# Fitting a minibinder to holo-[acyl-carrier-protein] synthase

An aspartate at the end of a strand, just before a tyrosine-proline turn, marks this site on holo-[acyl-carrier-protein] synthase from *Paramagnetospirillum magneticum*. Beside it, strands bearing both aliphatic and polar side chains face the two helices of a 71-residue minibinder.

Target: MIIGLGNDLVDIRRIEDSLERFGERFIAKVFTEAERATAERRSGRARSGAYAKRFAAKEALVKALGKDGVSWRDIEVANDGDGRPFLSLSGGAAALLARRIPAGMIARLHLSLSDDYPLAQAVVIVEAQPA

Starting binder: SRRRFKFSPTLSPEIIIRQFIPFVARQFVRMYRLMMAGARGRRERRRDRRRFRRIYRATMRTVNAVLRRFQ

All structures here are computed, and each change in binding reflects how a structure prediction model rates the variant's interface, with nothing measured. Each round makes substitutions in the parent, the best binder so far.

## Round 1: F20N+Q27Y+M31F+T59Q

Binder Phe20 lies on target Leu5, Gly6 and Asn7. Gln27 grazes target Leu9, Met31 rests against it, and Thr59 hydrogen-bonds to target Gln121. What does replacing all four do?

Result: The variant is predicted to bind more weakly, and the parent stays. No reliable pose emerges, so contacts cannot explain why. Losing the Phe20 ring is one possible cause.

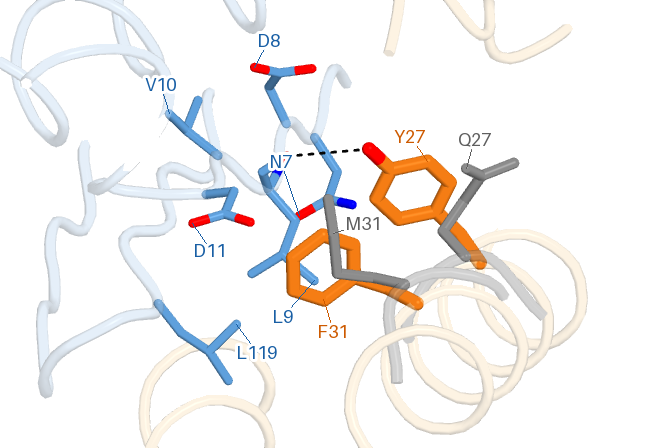
M31F and Q27Y near target Asn7 and Leu9, with old side chains gray, new ones orange and target residues blue. Dashes in these pictures mark polar contacts in a single prediction; the text follows the consensus of the predictions, so the two can differ.

## Round 2: R2K+L11V+F20Y+M35E

Binder Arg2 has no steady partner, Leu11 and Phe20 line the target strand around Leu5, and Met35 touches target Pro118 and Leu119. How do these replacements fare?

Result: Predicted affinity is lower, so the parent stands. The binder again cannot be placed with confidence. Adding a hydroxyl and a charge at nonpolar contacts may be costly, though neither is tested alone.

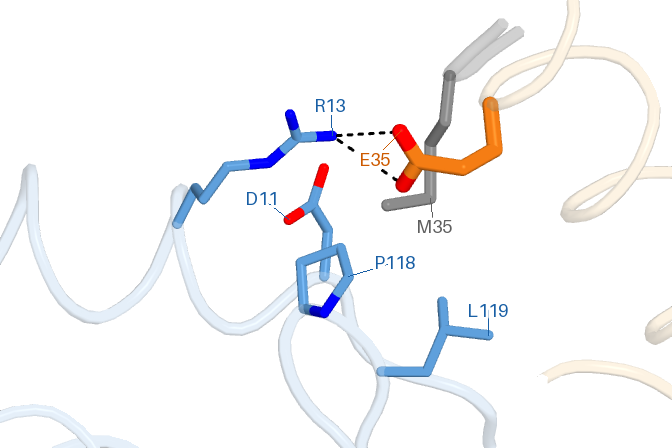
M35E near target Pro118 and Leu119.

## Round 3: M31V+F70Y

Binder Met31 contacts target Leu9, and Phe70 contacts target Ile2. What if one shortens and the other gains a hydroxyl?

Result: The pair is predicted to be strongly beneficial and becomes the parent. Val31 still meets target Leu9, while Tyr70 hydrogen-bonds to target Glu127. The binder's opening loop also rearranges, with Arg4 reaching target Lys63 and Phe5 reaching target Leu5. Offering a hydroxyl to a carboxylate plausibly helps, but the substitutions share the credit.

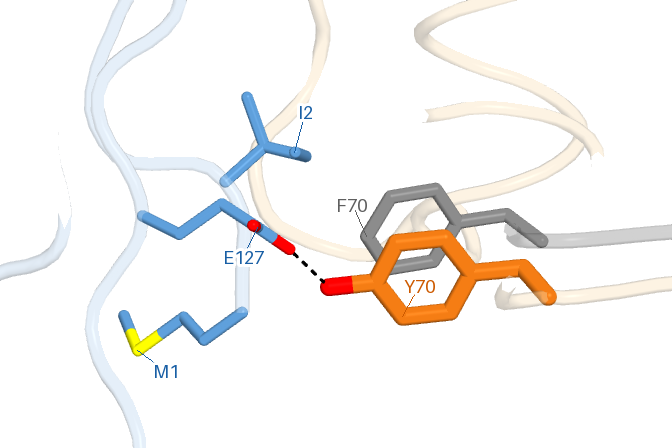
F70Y near target Ile2 and Glu127.

## Round 4: R51K+I55N

Binder Arg51 forms a salt bridge with target Asp116, and Ile55 covers target Ser114 through Asp116 and Gln121. Do lysine and asparagine suit this polar patch?

Result: The change is predicted to be neutral and is dropped. In a shifted pose, Lys51 pairs with target Asp115 and Asn55 hydrogen-bonds to target Asp116, perhaps only replacing what was lost.

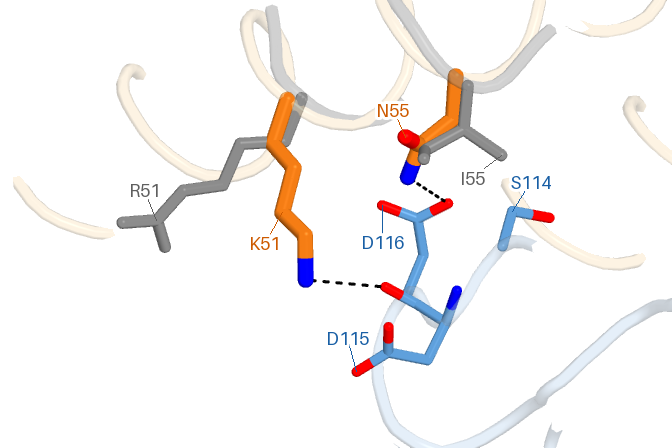
I55N and R51K near target Asp115 and Asp116, with the old binder overlaid on the new pose.

## Round 5: D48I+R51S

Binder Asp48 makes no lasting contact, while Arg51 engages target Asp116 and the backbone of target Tyr117. What follows from removing both charges?

Result: This variant is predicted to bind more tightly and is carried forward. Ile48 settles against target Pro118, and Ser51 hydrogen-bonds to the backbone of target Asp116 and Tyr117. Binder Glu44 also gains a salt bridge with target Arg13. The turn may favor a small side chain beside a hydrophobic one.

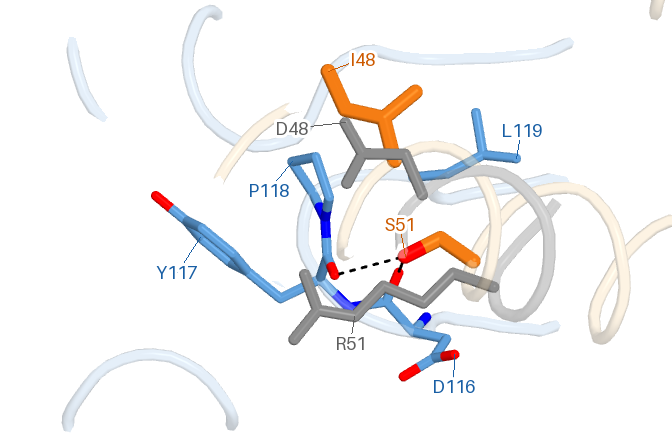
R51S and D48I near target Asp116, Tyr117 and Pro118.

## Round 6: V31M+I55V

Binder Val31 touches target Leu9, and Ile55 spans target Ser114 through Asp116, Leu119 and Gln121. Does lengthening one and trimming the other matter?

Result: Predicted affinity is about the same, and the parent remains. Met31 keeps target Leu9 and Val55 gives up only target Ser114, so enough packing probably survives.

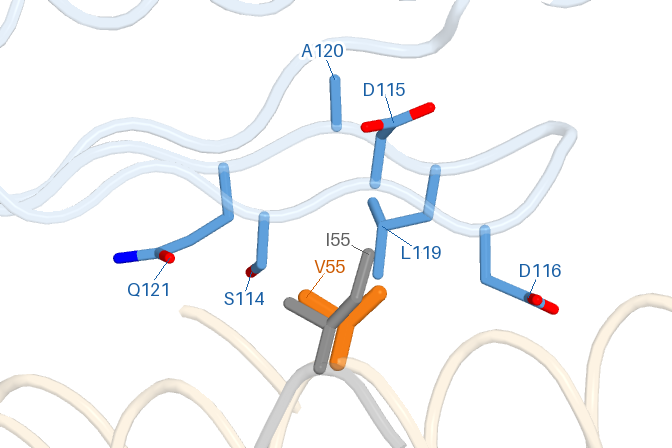
I55V near target Ser114, Asp116 and Gln121.

## Round 7: P13D+R47E+S51A+F52A

Binder Pro13 touches target Ile2, Arg47 sits near the like-charged target Arg45, Ser51 bonds to the turn's backbone, and Phe52 meets target Leu119. What do two acids and two alanines bring?

Result: The set is expected neither to help nor to hurt, and is not kept. Asp13 hydrogen-bonds to the backbone of target Met1 and Ile2, and Glu47 pairs with target Arg45. The alanines give up hydrogen bonds and packing, which may cancel those gains.

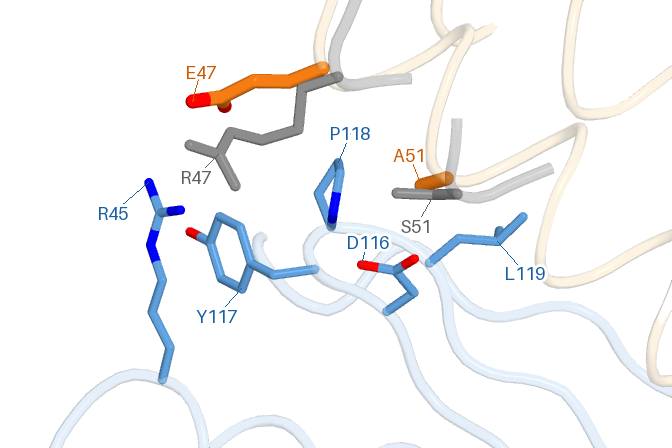
S51A and R47E near target Arg45 and Asp116.

## Round 8: R2S+S8D

Neither Arg2 nor Ser8 of the binder holds the target steadily. Does a less positive loop matter?

Result: The predicted effect is neutral, leaving the parent in place. Ser2 only brushes target Lys63 and Asp8 finds no target partner, which probably explains it.

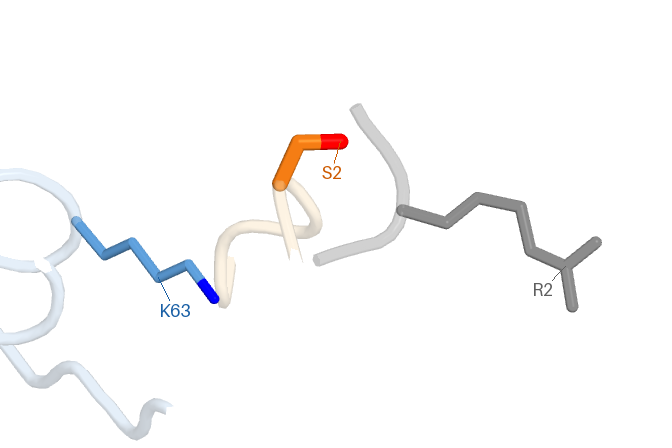
R2S near target Lys63, with the old binder overlaid on the new pose.

## Round 9: R2S+I55V

Binder Arg2 is unengaged, while Ile55 sits over target Ser114 through Asp116. What happens when both shrink?

Result: The variant is predicted to bind about as well as the parent, which stays. Ser2 remains free, and Val55 again loses target Ser114, a contact that seems dispensable.

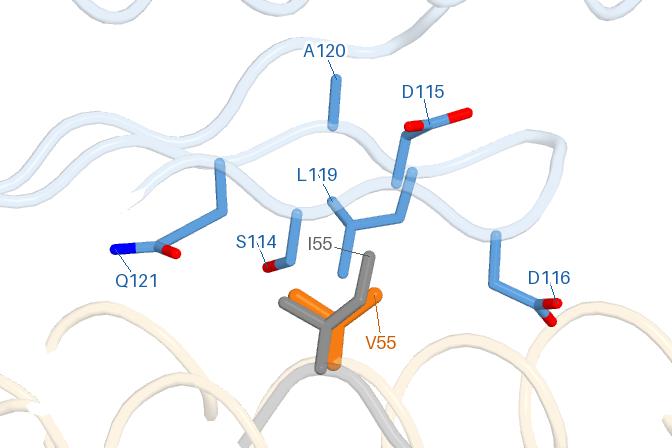
I55V beside target Ser114, Asp115 and Leu119.

## Round 10: S8D+V31M+I55V+V63L

Binder Ser8 is free, Val31 touches target Leu9, Ile55 lies around target Asp116, and Val63 grazes target Val123. How does this combination compare?

Result: Predicted affinity is higher, making this the new parent. Asp8, Met31 and Val55 behave as before, and Leu63 still only grazes target Val123. Binder Ser51 trades a backbone bond from target Tyr117 to Leu119. These contacts do not explain the gain. V63L is the only substitution absent from the neutral rounds, but it may depend on its companions.

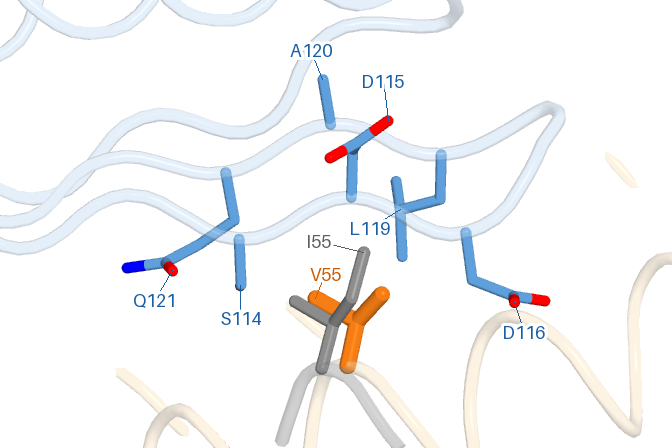
I55V with target Asp116, Leu119 and Gln121.

## Round 11: M31H+R69F

Binder Met31 rests on target Leu9, and Arg69 pairs with target Glu127 close to target Arg108. How do rings fare here?

Result: They are predicted to be neutral and are set aside. His31 keeps target Leu9, while Phe69 has no stable partner. Relief from charge repulsion may offset the lost salt bridge.

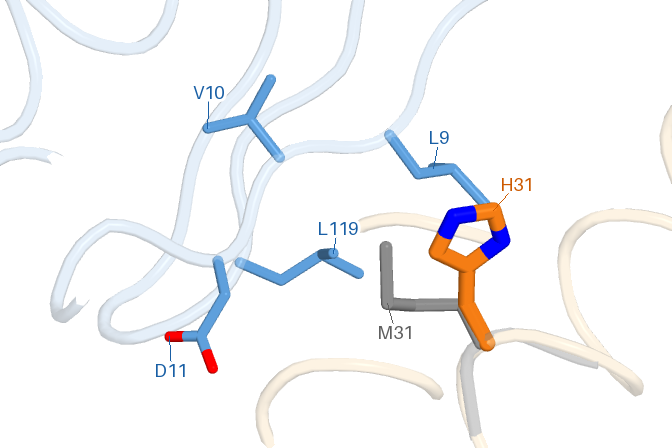
M31H near target Leu9 and Asp11.

## Round 12: R2G+F28A+V66I+R69S

Binder Arg2 brushes target Lys63, Phe28 covers target Leu9 and Leu119, Val66 meets target His110 and Ile125, and Arg69 pairs with target Glu127. What do three truncations and a longer branch do?

Result: Predicted binding hardly moves, so the parent holds. Ala28 scarcely reaches target Leu9, Ile66 keeps only target His110, and Ser69 disengages. A new salt bridge from binder Arg50 to target Asp116 may compensate.

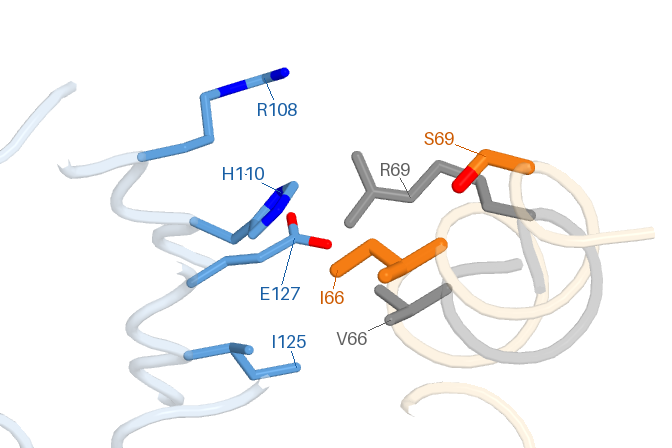
V66I and R69S near target His110, Ile125 and Glu127.

## Round 13: R2G+F52V+A58R+V66I

Binder Arg2 and Ala58 skim target Lys63 and Ser114 respectively. Phe52 lies on target Leu119, and Val66 on target His110 and Ile125. What comes of these exchanges?

Result: Predicted affinity is similar, and none is kept. Val52 and Ile66 preserve their contacts, while Arg58 bonds to target Ser114, Asp115 and Asp116. Binder Thr62 loses its hydrogen bond to target Ser112, and this, with the cost of desolvating arginine, may absorb any gain.

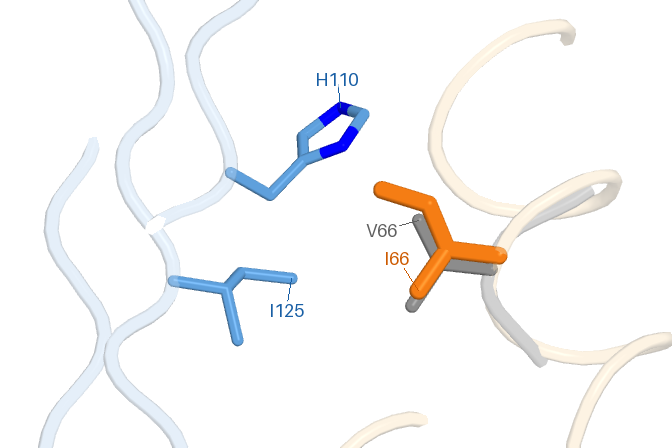
V66I near target His110 and Ile125.

## Round 14: R2P+I16V

Binder Arg2 lightly touches target Lys63, and Ile16 rests on target Ile2. Do a stiffer loop and a shorter branch change anything?

Result: The pair is predicted to be neutral, and the parent continues. Pro2 leans on target Lys63 as binder Arg4 stops doing so, apparently an even trade. Val16 still reaches target Ile2.

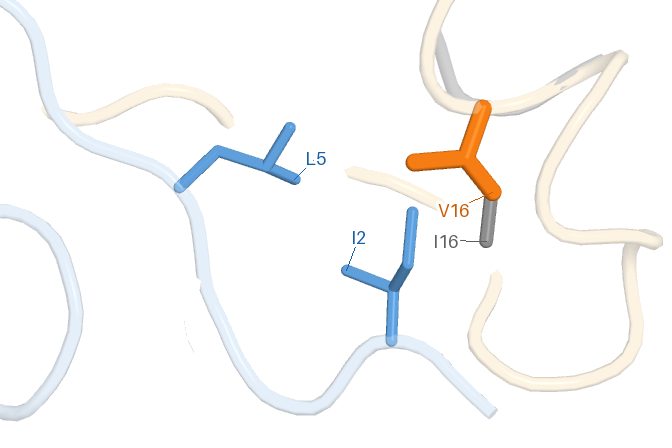
I16V near target Ile2 and Leu5.

## Round 15: F28Q+S51A+F52Y+V66I

Binder Phe28 and Phe52 both contact target Leu119, Ser51 bonds to the nearby target backbone, and Val66 meets target His110 and Ile125. What if polarity is redistributed?

Result: Little change in binding is expected, and the variant is dropped. Gln28 lies against target Leu9 and Gln121, Ala51 loses the hydrogen bonds, Tyr52 nearly leaves target Leu119, and Ile66 keeps its partners. Binder Met35 now reaches target Leu119, possibly filling in.

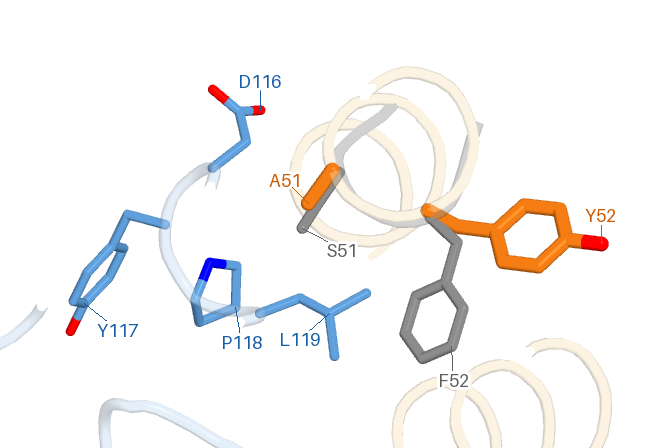
S51A and F52Y near target Asp116 and Leu119.

## Round 16: T59Q+R69Y

Binder Thr59 hydrogen-bonds to target Gln121, and Arg69 forms a salt bridge with target Glu127. How do glutamine and tyrosine compare?

Result: Predicted affinity stays level, and the parent is retained. Gln59 bonds to target Ser112 and Gln121 and touches target Val123, while Tyr69 loses contact. The effects may balance, or both may be small.

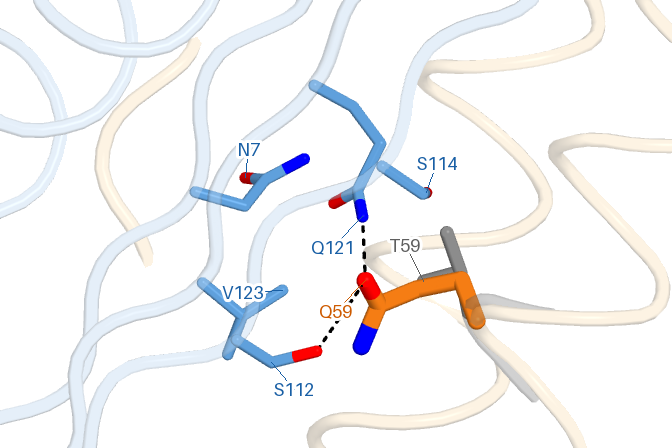
T59Q near target Ser112, Gln121 and Val123.

## Round 17: R2G+T59V

Binder Arg2 grazes target Lys63, and Thr59 hydrogen-bonds to target Gln121. What happens without the arginine side chain and the threonine hydroxyl?

Result: The substitutions are predicted to be neutral and are not adopted. Gly2 stays marginal and Val59 still sits against target Gln121, suggesting that the hydrogen bond adds little to the packing.

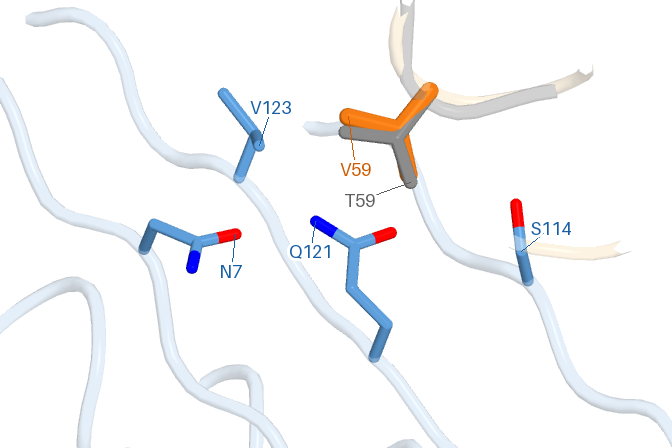
T59V near target Gln121 and Val123.

## What this target wants

The best design comes from round 10 and is predicted to bind far more tightly than the start. It carries S8D+D48I+R51S+I55V+V63L+F70Y, with methionine restored at position 31.

Final binder: SRRRFKFDPTLSPEIIIRQFIPFVARQFVRMYRLMMAGARGRRERRRIRRSFRRVYRATMRTLNAVLRRYQ

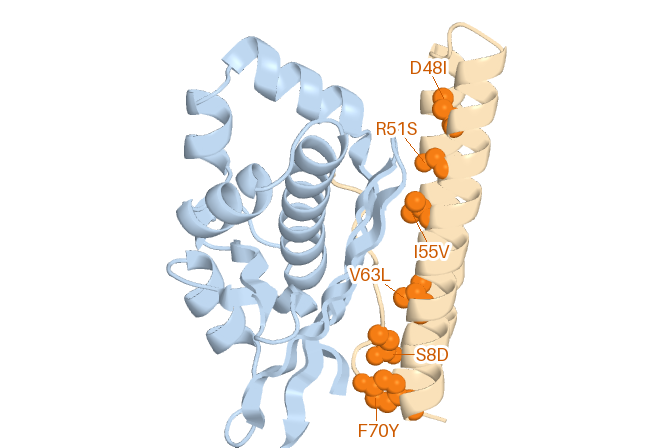
The final complex, with the target pale blue, the binder pale orange and side chains that differ from the start as orange spheres.

The predictions favor a hydrophobic face along target Ile2, Leu5 and Leu9, supplied by the binder's opening loop and first helix. Binder Phe20 is safest left alone: both variants with lower predicted affinity made it more polar, although other substitutions came along. Position 31 accepts methionine, valine or histidine.

Around target Asp116 and its turn, the favored binder has hydrophobic Ile48, small Ser51 and valine or isoleucine at 55, with Arg54 pairing with that aspartate and Glu44 with target Arg13. Farther along, the predictions favor Leu63, for unclear reasons, and Tyr70 as a donor to target Glu127. Each favored substitution came as part of a group.

Binder positions 2, 28, 52, 59 and 69 tolerate varied side chains in the combinations tried. The predictions suggest caution with polar groups at 20 or a charge at 35. They also argue against adding salt bridges for their own sake, since new ones repeatedly left predicted affinity about where it was.